Mutating a minibinder against an Actinoplanes sigma factor

The target is an ECF-subfamily RNA polymerase sigma-70 factor from Actinoplanes, possibly just one domain of it.

Target sequence: MGRHAAASNRAAEEFERMVRPHLPALHAYVLRHTGGDETATEQVLDETLSRAAREPRRDLGVRPWLLLTARTVLRGGNRRATMPPAAVVAAMRELAPADRELIVRTYYGGASLAELAAGRGVPIARIKSDLFFAMRAVRAVLDQQVPK

Starting binder: SDLSEEEQISLFAKALKIHIKKNKKEIGNLKKLSKEEREEKLIELILKFFFLFHRLIFYYELRKNGEPFEFDEDDEEDEEDDKLIEKALDSDDD

The two are predicted to dock like this:
Amino acid sequence: MGRHAAASNRAAEEFERMVRPHLPALHAYVLRHTGGDETATEQVLDETLSRAAREPRRDLGVRPWLLLTARTVLRGGNRRATMPPAAVVAAMRELAPADRELIVRTYYGGASLAELAAGRGVPIARIKSDLFFAMRAVRAVLDQQVPK
Amino acid sequence: SDLSEEEQISLFAKALKIHIKKNKKEIGNLKKLSKEEREEKLIELILKFFFLFHRLIFYYELRKNGEPFEFDEDDEEDEEDDKLIEKALDSDDD
Repeated sequence: MGRHAAASNRAAEEFERMVRPHLPALHAYVLRHTGGDETATEQVLDETLSRAAREPRRDLGVRPWLLLTARTVLRGGNRRATMPPAAVVAAMRELAPADRELIVRTYYGGASLAELAAGRGVPIARIKSDLFFAMRAVRAVLDQQVPK
Repeated sequence: SDLSEEEQISLFAKALKIHIKKNKKEIGNLKKLSKEEREEKLIELILKFFFLFHRLIFYYELRKNGEPFEFDEDDEEDEEDDKLIEKALDSDDD
């Protein structure tokens, strides 16, 4: 009876089979962008898969297609940090002093990586590494301040 | 993630160079803000940095897997960022 329903079921099964091998990578990508928020991650994934099912990108491989679609969902639904101003201030003060100093010197002081390296007598590669870990520490503290 | 720590630090440095250059005026104006406004703006810039950094990682992973492509842009800012990212990934390093 449901000729239309049978065709719809087969298309849905085919889509699910096609995307299943890529779901762990898609999940990891989205999770990074939501700062580890599982509820927000599931919402983005649901919307991503819904859009991908409606508007297939046959000109792309499956993985790039899904990641591009997720980027679009993240951008379109992205709200700026919803943290209260007081939580922002508290987050900066929870950072280790060395991490805070590197962030402040880069943004507030305007120091280049070369200037930071010269001032500390270390190779630029050391400053890149130190700043990378400092910025990750900032992100981790900010993620702790997001109510869920 | 498939990326080594060394790869992540290299990509981080590339993203940071783009971010600082693109936001140079806003960053330079931080000194002119009140203490509270300055901290809020700094956090906003840091969040903006991470959005750029993750996009750069996305492009790098596509290239690494043999699937490079250009995004069609529906926002002028995204198109400019994508061009800067492509240039950074084409270079050896700063």

Every structure and binding effect here is a computer prediction, not a measurement.

1. Ile9→Gln/Lys31→Arg/Phe69→Gln is expected to hurt badly compared with the starting binder, which remains the reference. There, Ile9 in helix 1 lies against target Lys128, Ser129 and Phe132, loop residue Phe69 covers target Pro64 and Leu68, and Lys31 hardly participates. The mutant cannot be placed reliably, perhaps because two hydrophobic contacts turn polar.

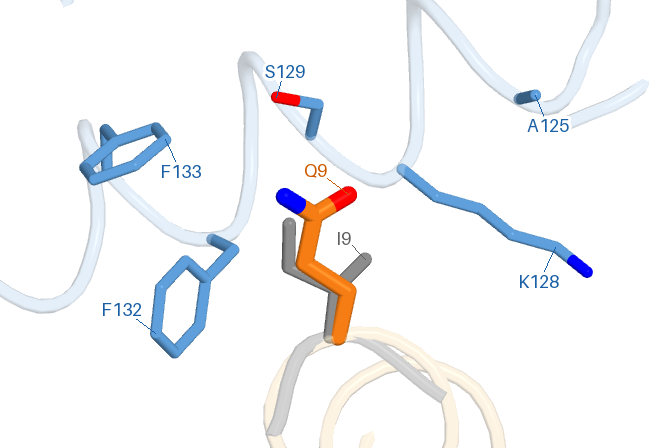
Ile9→Gln overlaid on the reference pose near target Lys128, Ser129 and Phe132, with the old side chain gray, the new one orange and target residues blue. Here and below, any dashes link polar atoms that lie close in one sampled model; some don't hold up in repeat predictions, and the text doesn't count them.

2. Phe12→Trp/Leu45→Trp/Asp78→Trp should also hurt badly. In the reference, Phe12 sits among target Leu131, Phe132 and Met135, Leu45 in helix 2 meets target Tyr107, and Asp78 in helix 3 pairs with target Arg75. No dependable pose emerges, so crowding and a lost salt bridge are only possible explanations.

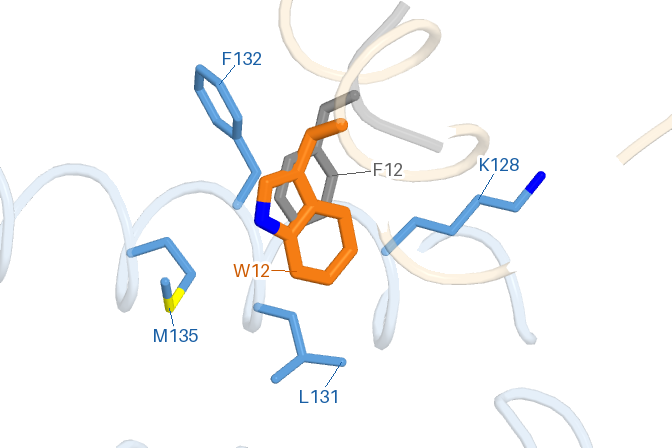
Phe12→Trp beside target Leu131, Phe132 and Met135.

3. Phe50→Trp/His54→Asp/Phe58→Asp, all in helix 2, is expected to help, and this design becomes the reference. Trp50 keeps the old contacts with target Met135 and Arg139 and adds Arg136. Position 54 leaves target Arg32 and His33 to form a salt bridge with Arg139, while position 58 gives up target Tyr29 and Leu67. A broad ring and a negative charge plausibly suit these arginines, though the binder also shifts and no mutation is tested alone.

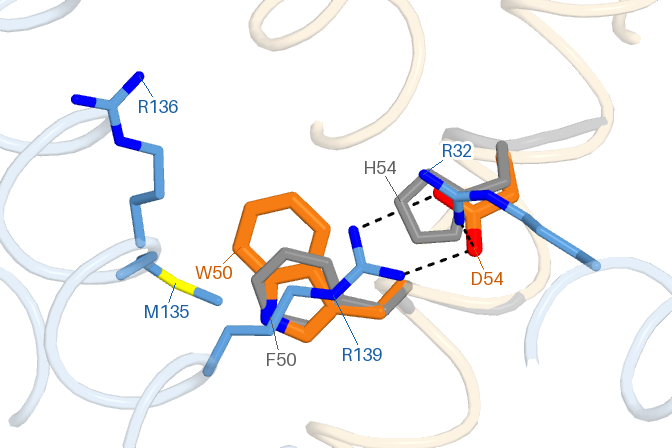
Phe50→Trp and His54→Asp near target Met135, Arg136 and Arg139, with the old binder overlaid on the new pose.

4. With Phe12→Ile/Ile46→Gly/Phe51→Gln, the prediction is that binding is hurt severely. The mutations remove the ring beside target Phe132, the side chain on target Tyr107, and the ring on target Arg63 and Leu67. Glycine may also loosen helix 2, but there is no trustworthy pose to inspect.

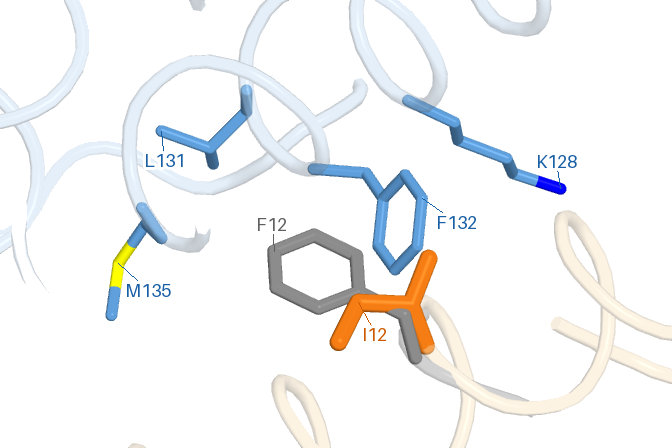
Phe12→Ile overlaid on the reference pose by target Leu131, Phe132 and Met135.

5. Glu5→Tyr/Glu40→Asp/Lys48→Arg is expected to make little difference, so the reference stays. Tyr5 retains target Phe133 and adds packing and a hydrogen bond to Arg136. Meanwhile, the shorter Asp40 only grazes target Pro85, and position 48 lets go of target Pro64. Gains and losses may cancel.

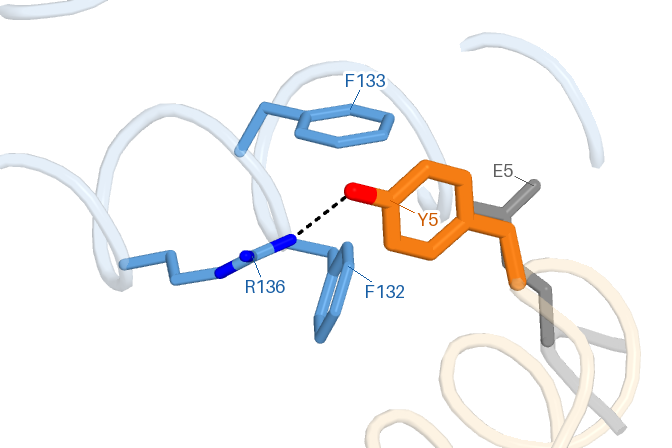
Glu5→Tyr beside target Phe133 and Arg136.

6. Ile9→Ala/Arg38→Thr/Asp78→Asn is predicted to hurt a great deal. Of isoleucine's three target partners, Ala9 reaches only Phe132, and neutral Asn78 loses the reference's salt bridge to target Arg63. The binder moves, separating Ile46 from target Tyr107. Closer contact between Thr38 and target Tyr108 apparently cannot compensate.

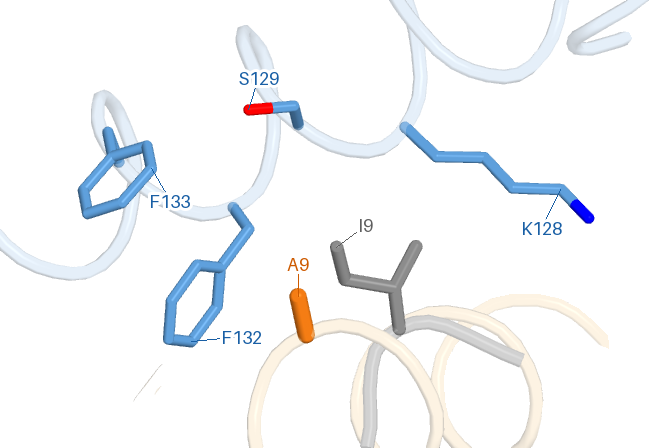
Ile9→Ala near target Lys128, Ser129 and Phe132.

7. Expect Leu42→Asn/Leu45→Gly/Asp54→Met to hurt heavily. Both leucines rest on target Tyr107 in the reference, with Leu42 also reaching Tyr108, and methionine cannot supply Asp54's charge to target Arg139. Either kind of loss could explain why the model finds no convincing complex.

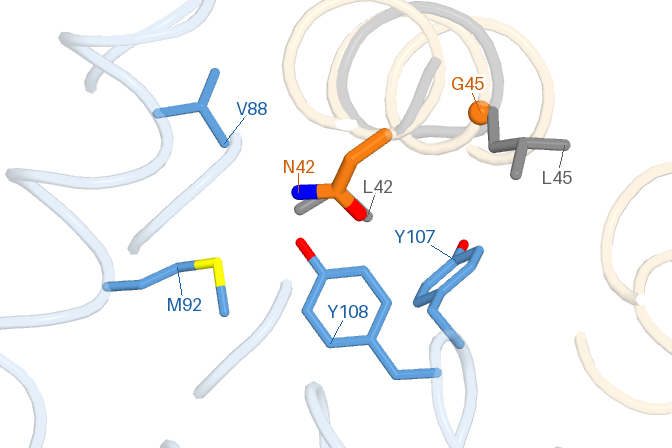
Leu42→Asn and Leu45→Gly overlaid on the reference pose near target Tyr107 and Tyr108.

8. Glu5→Gln/Ile9→Arg/Phe51→His is likewise expected to hurt badly, leaving the binder's position uncertain. Glu5 normally touches target Phe133, and Phe51 target Arg63 and Leu67. Arg9 would put a positive charge beside target Lys128, a plausible but unconfirmed source of repulsion.

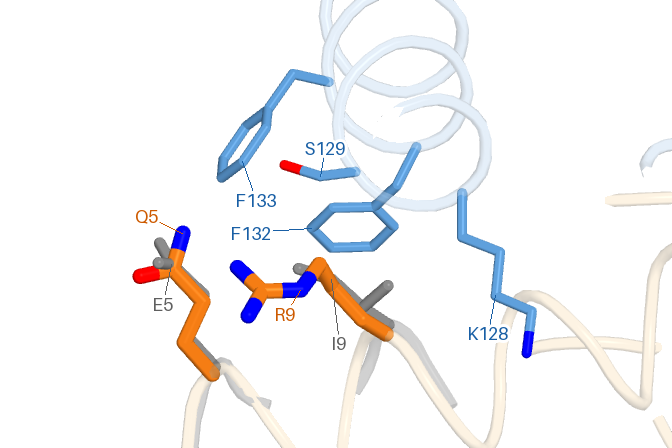
Ile9→Arg and Glu5→Gln overlaid on the reference pose by target Lys128, Phe132 and Phe133.

9. For Lys41→Gln/Ile46→Thr/Phe51→Trp, the model predicts that binding is hurt substantially. Position 41 has little contact to lose, but the smaller, polar Thr46 no longer holds target Tyr107. In the shifted pose, Trp51 meets target His33 instead of Arg63 and Leu67. The lost tyrosine packing is a reasonable suspect.

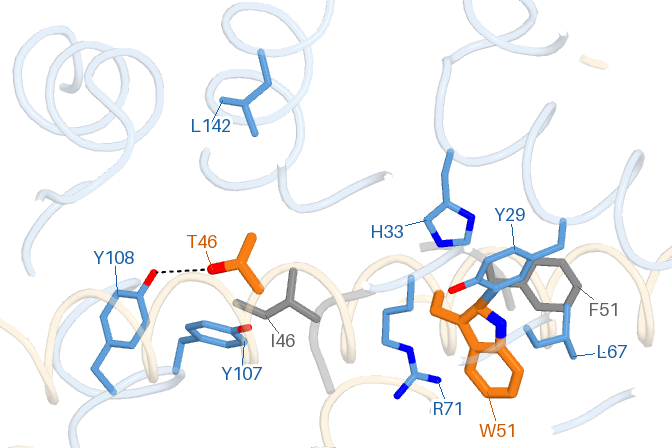
Phe51→Trp and Ile46→Thr with target His33, Leu67 and Tyr107.

10. Gln8→Ile/Asp54→Glu/Asp78→Gly is expected to hurt. Ile8 stays on target Phe132, and the longer Glu54 bridges to both target Arg139 and Arg71. Gly78, however, forfeits the pairing with target Arg63 and may weaken helix 3. An extra salt bridge at one site does not guarantee a better design.

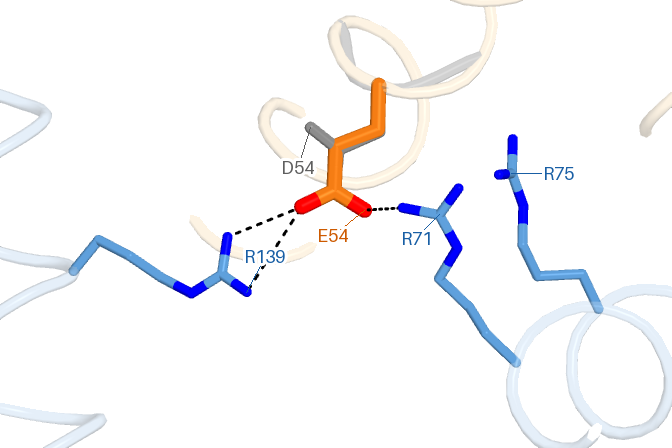
Asp54→Glu among target Arg71, Arg75 and Arg139, with the old binder overlaid on the new pose.

11. Glu5→Arg/Phe12→Leu/Glu77→Leu should hurt severely, and yields no reliable pose. Glu77 is marginal in the reference. Leu12 stays hydrophobic but lacks the ring that meets target Leu131, Phe132 and Met135, while Arg5, beside target Phe133, could be repelled by nearby Arg136.

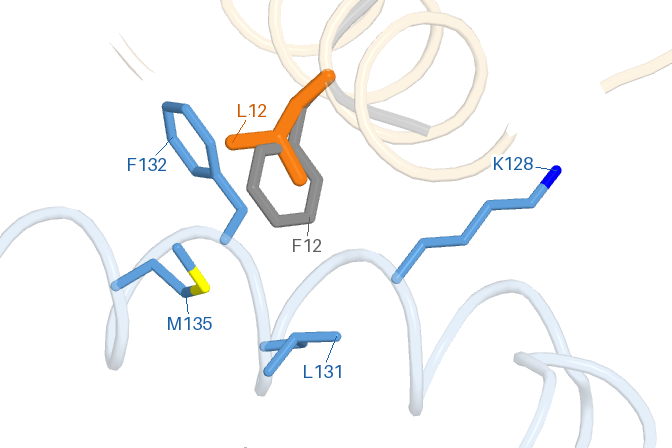
Phe12→Leu overlaid on the reference pose near target Leu131, Phe132 and Met135.

12. Phe12→Lys/Trp50→Ser/Asp94→Asn is expected to hurt greatly. It removes both of these rings from target Met135 and neutralizes the terminal residue's side chain, which pairs with target Lys128. The complex cannot be modelled with confidence, unsurprisingly if lysine's charge must enter a hydrophobic patch.

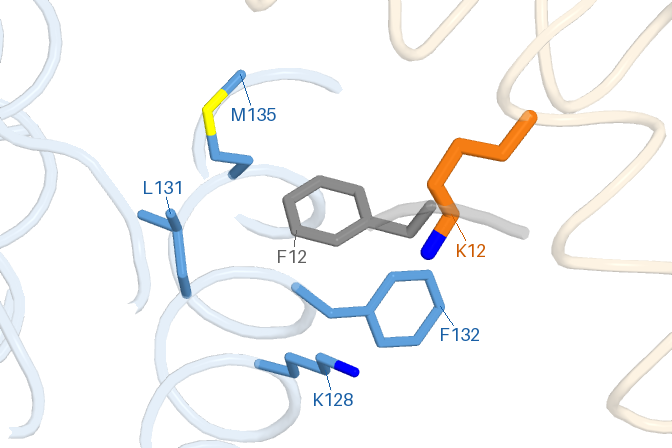
Phe12→Lys overlaid on the reference pose beside target Leu131, Phe132 and Met135.

13. Leu47→Ala/Trp50→Phe/Asp54→Pro is predicted to hurt by a wide margin. Ala47 loses target Leu68. Phe50 trades target Arg136 for Met83, Val138 and Leu142, so it is hardly short of contacts. Pro54 touches target His33 but abandons the Arg139 salt bridge, and probably distorts helix 2 because proline cannot donate a backbone hydrogen bond.

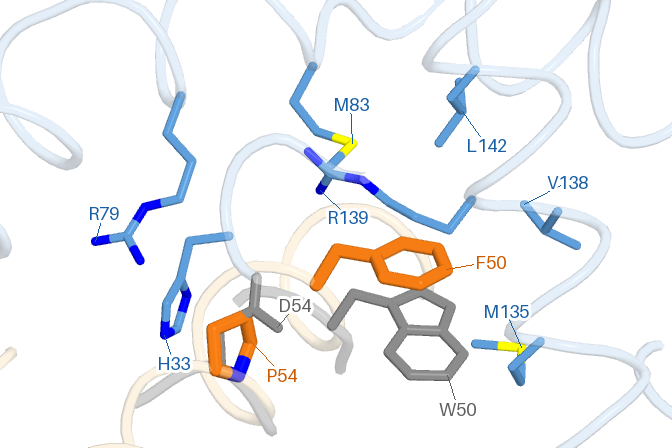
Trp50→Phe and Asp54→Pro near target His33, Met135 and Arg139, with the old binder overlaid on the new pose.

14. The expectation for Ile9→Trp/Ala13→Phe/Glu39→Met is that it hurts. Trp9 keeps isoleucine's partners, and Phe13 extends from target Lys128 to Leu113 and Phe132, while Met39 only brushes target Val89 and Tyr108. The added bulk may displace helix 1, since binder Glu5, Gln8 and Phe12 lose target Phe133, Phe132 and Leu131, respectively.

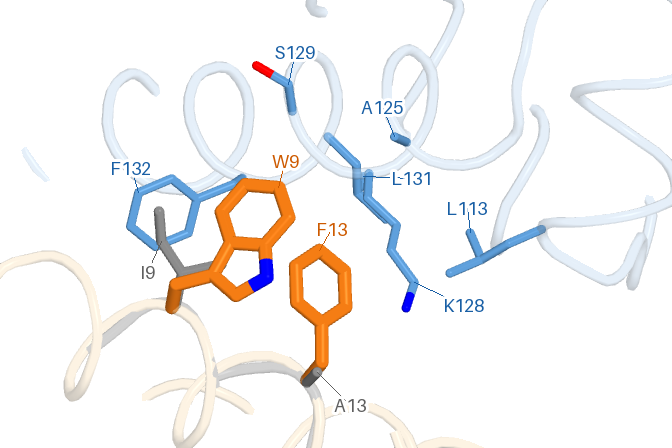
Ile9→Trp and Ala13→Phe by target Leu113, Lys128 and Phe132, with the old binder overlaid on the new pose.

15. Phe12→Tyr/Leu16→Gln/His19→Trp is expected to hurt badly. Tyr12 preserves its packing and gains a hydrogen bond to target Tyr107, whereas Trp19 loses histidine's bond to that residue. Gln16 keeps target Leu113 and adds Thr106. The larger problem may be the shifted pose, in which binder Ile27, Leu30 and Leu45 all leave target Tyr107.

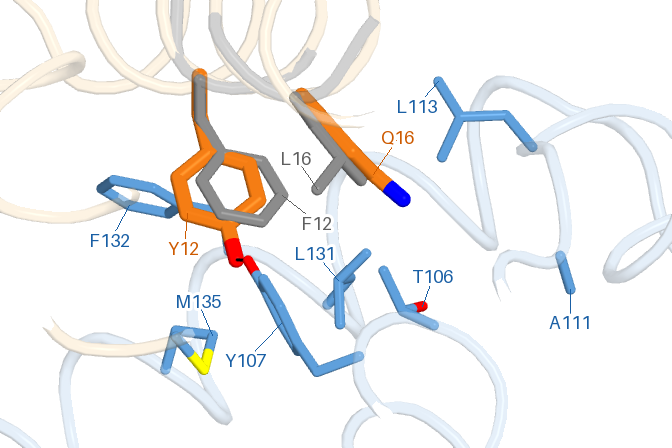
Phe12→Tyr and Leu16→Gln near target Tyr107, Leu113 and Phe132, with the old binder overlaid on the new pose.

16. Ala13→Asp/Lys48→Val/Trp50→Leu looks set to hurt. Asp13 gains a salt bridge to target Lys128, but binder Asp94 loses its own, so the charge pair merely changes hands. Val48 drops target Pro64. Leu50 holds only target Arg139, releasing Met135 and Arg136, which suggests that leucine covers too little here.

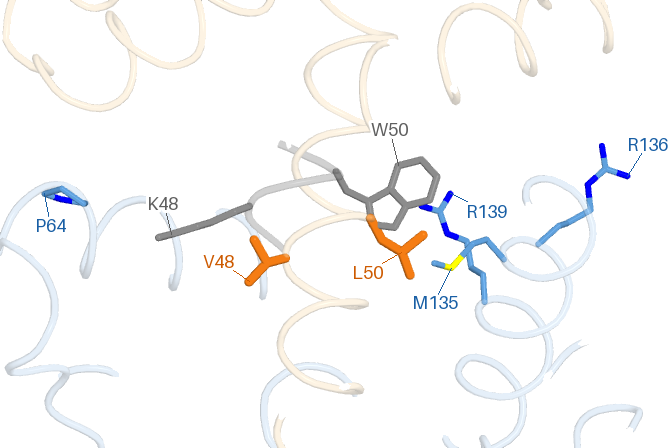
Trp50→Leu and Lys48→Val with target Pro64, Met135, Arg136 and Arg139.

17. Ile20→Gln/Glu40→Lys/Phe51→Asp is expected to help, making this the new reference. Where Ile20 only grazes target Thr106, Gln20 hydrogen-bonds to the backbone of target Ala111. Lys40 stays on target Pro85. As the binder shifts, position 51 leaves target Arg63 and Leu67 to lie against Arg75 and form a salt bridge with Arg80. Both new polar contacts make chemical sense, but their contributions cannot be separated.

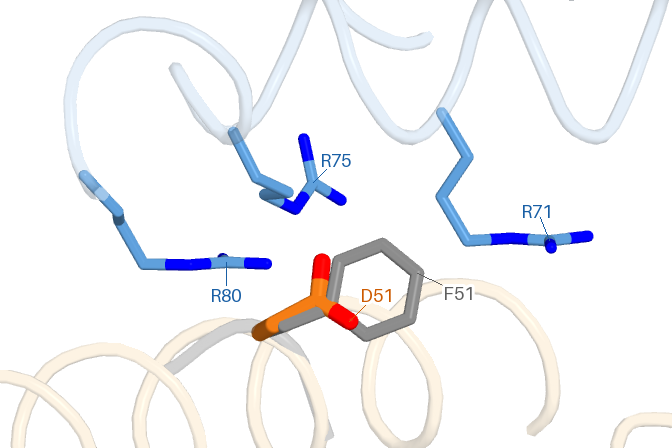
Phe51→Asp among target Arg71, Arg75 and Arg80, with the old binder overlaid on the new pose.

18. Leu42→Val/Leu45→Tyr/Asp54→Met is predicted to hurt severely against that reference. Val42 keeps target Tyr108 but loses Val88 and Tyr107, Tyr45 scarcely reaches Tyr107, and Met54 gives up the bridge to target Arg139. Binder Ile27 and Leu30 also slip off the tyrosine, and His19 loses its hydrogen bond there, so the surrounding cluster seems to unravel.

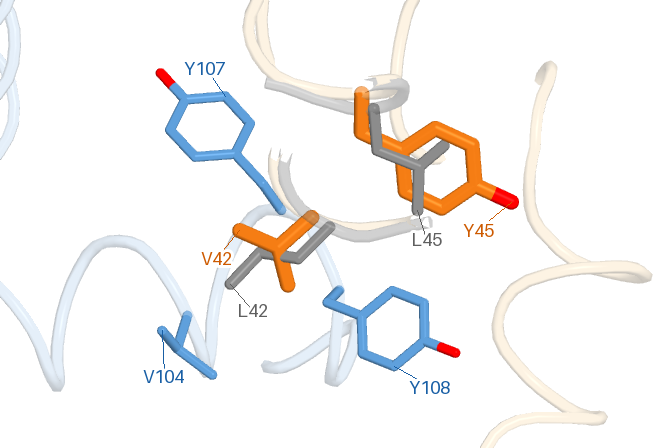
Leu42→Val and Leu45→Tyr near target Tyr107 and Tyr108, with the old binder overlaid on the new pose.

The best overall is design 17, carrying Ile20→Gln/Glu40→Lys/Phe50→Trp/Phe51→Asp/His54→Asp/Phe58→Asp. It has a confidently modelled interface and is predicted to bind far better than the starting binder.

Final binder: SDLSEEEQISLFAKALKIHQKKNKKEIGNLKKLSKEEREKKLIELILKFWDLFDRLIDYYELRKNGEPFEFDEDDEEDEEDDKLIEKALDSDDD

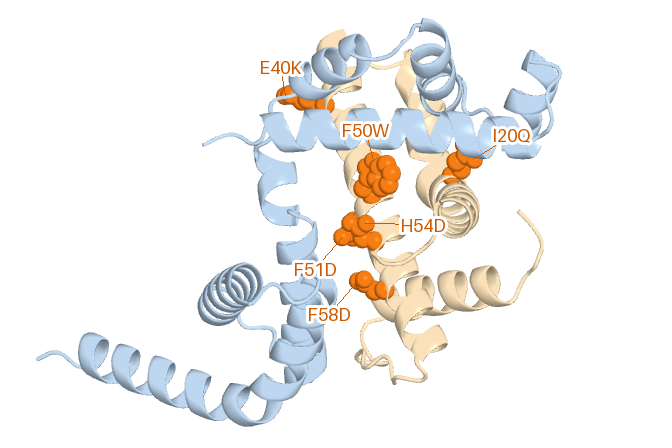
The final complex, with the target pale blue, the binder pale orange and side chains that differ from the start as orange spheres.

The predictions favor two well-packed patches supported by polar contacts, although every mutation was tested in combination. On the target's Lys128–Met135 stretch, they favor binder Ile9, Phe12 and a small Ala13. Around target Tyr107 and Tyr108, they favor aliphatic side chains at binder positions 27, 30, 42, 45 and 46, with His19 hydrogen-bonding to Tyr107 and Gln20 to the target's Ala111 backbone.

The target's arginines appear to prefer a broad ring and short acids: binder Trp50 against Arg136 and Arg139, Asp54 paired with Arg139, and Asp51 with Arg80. Binder Asp58 also ends up hydrogen-bonded to target Tyr29. The predictions discourage shrinking, enlarging or charging the hydrophobic residues in the two patches, putting glycine or proline in the contact helices, and gaining a contact at the expense of the packing around target Tyr107.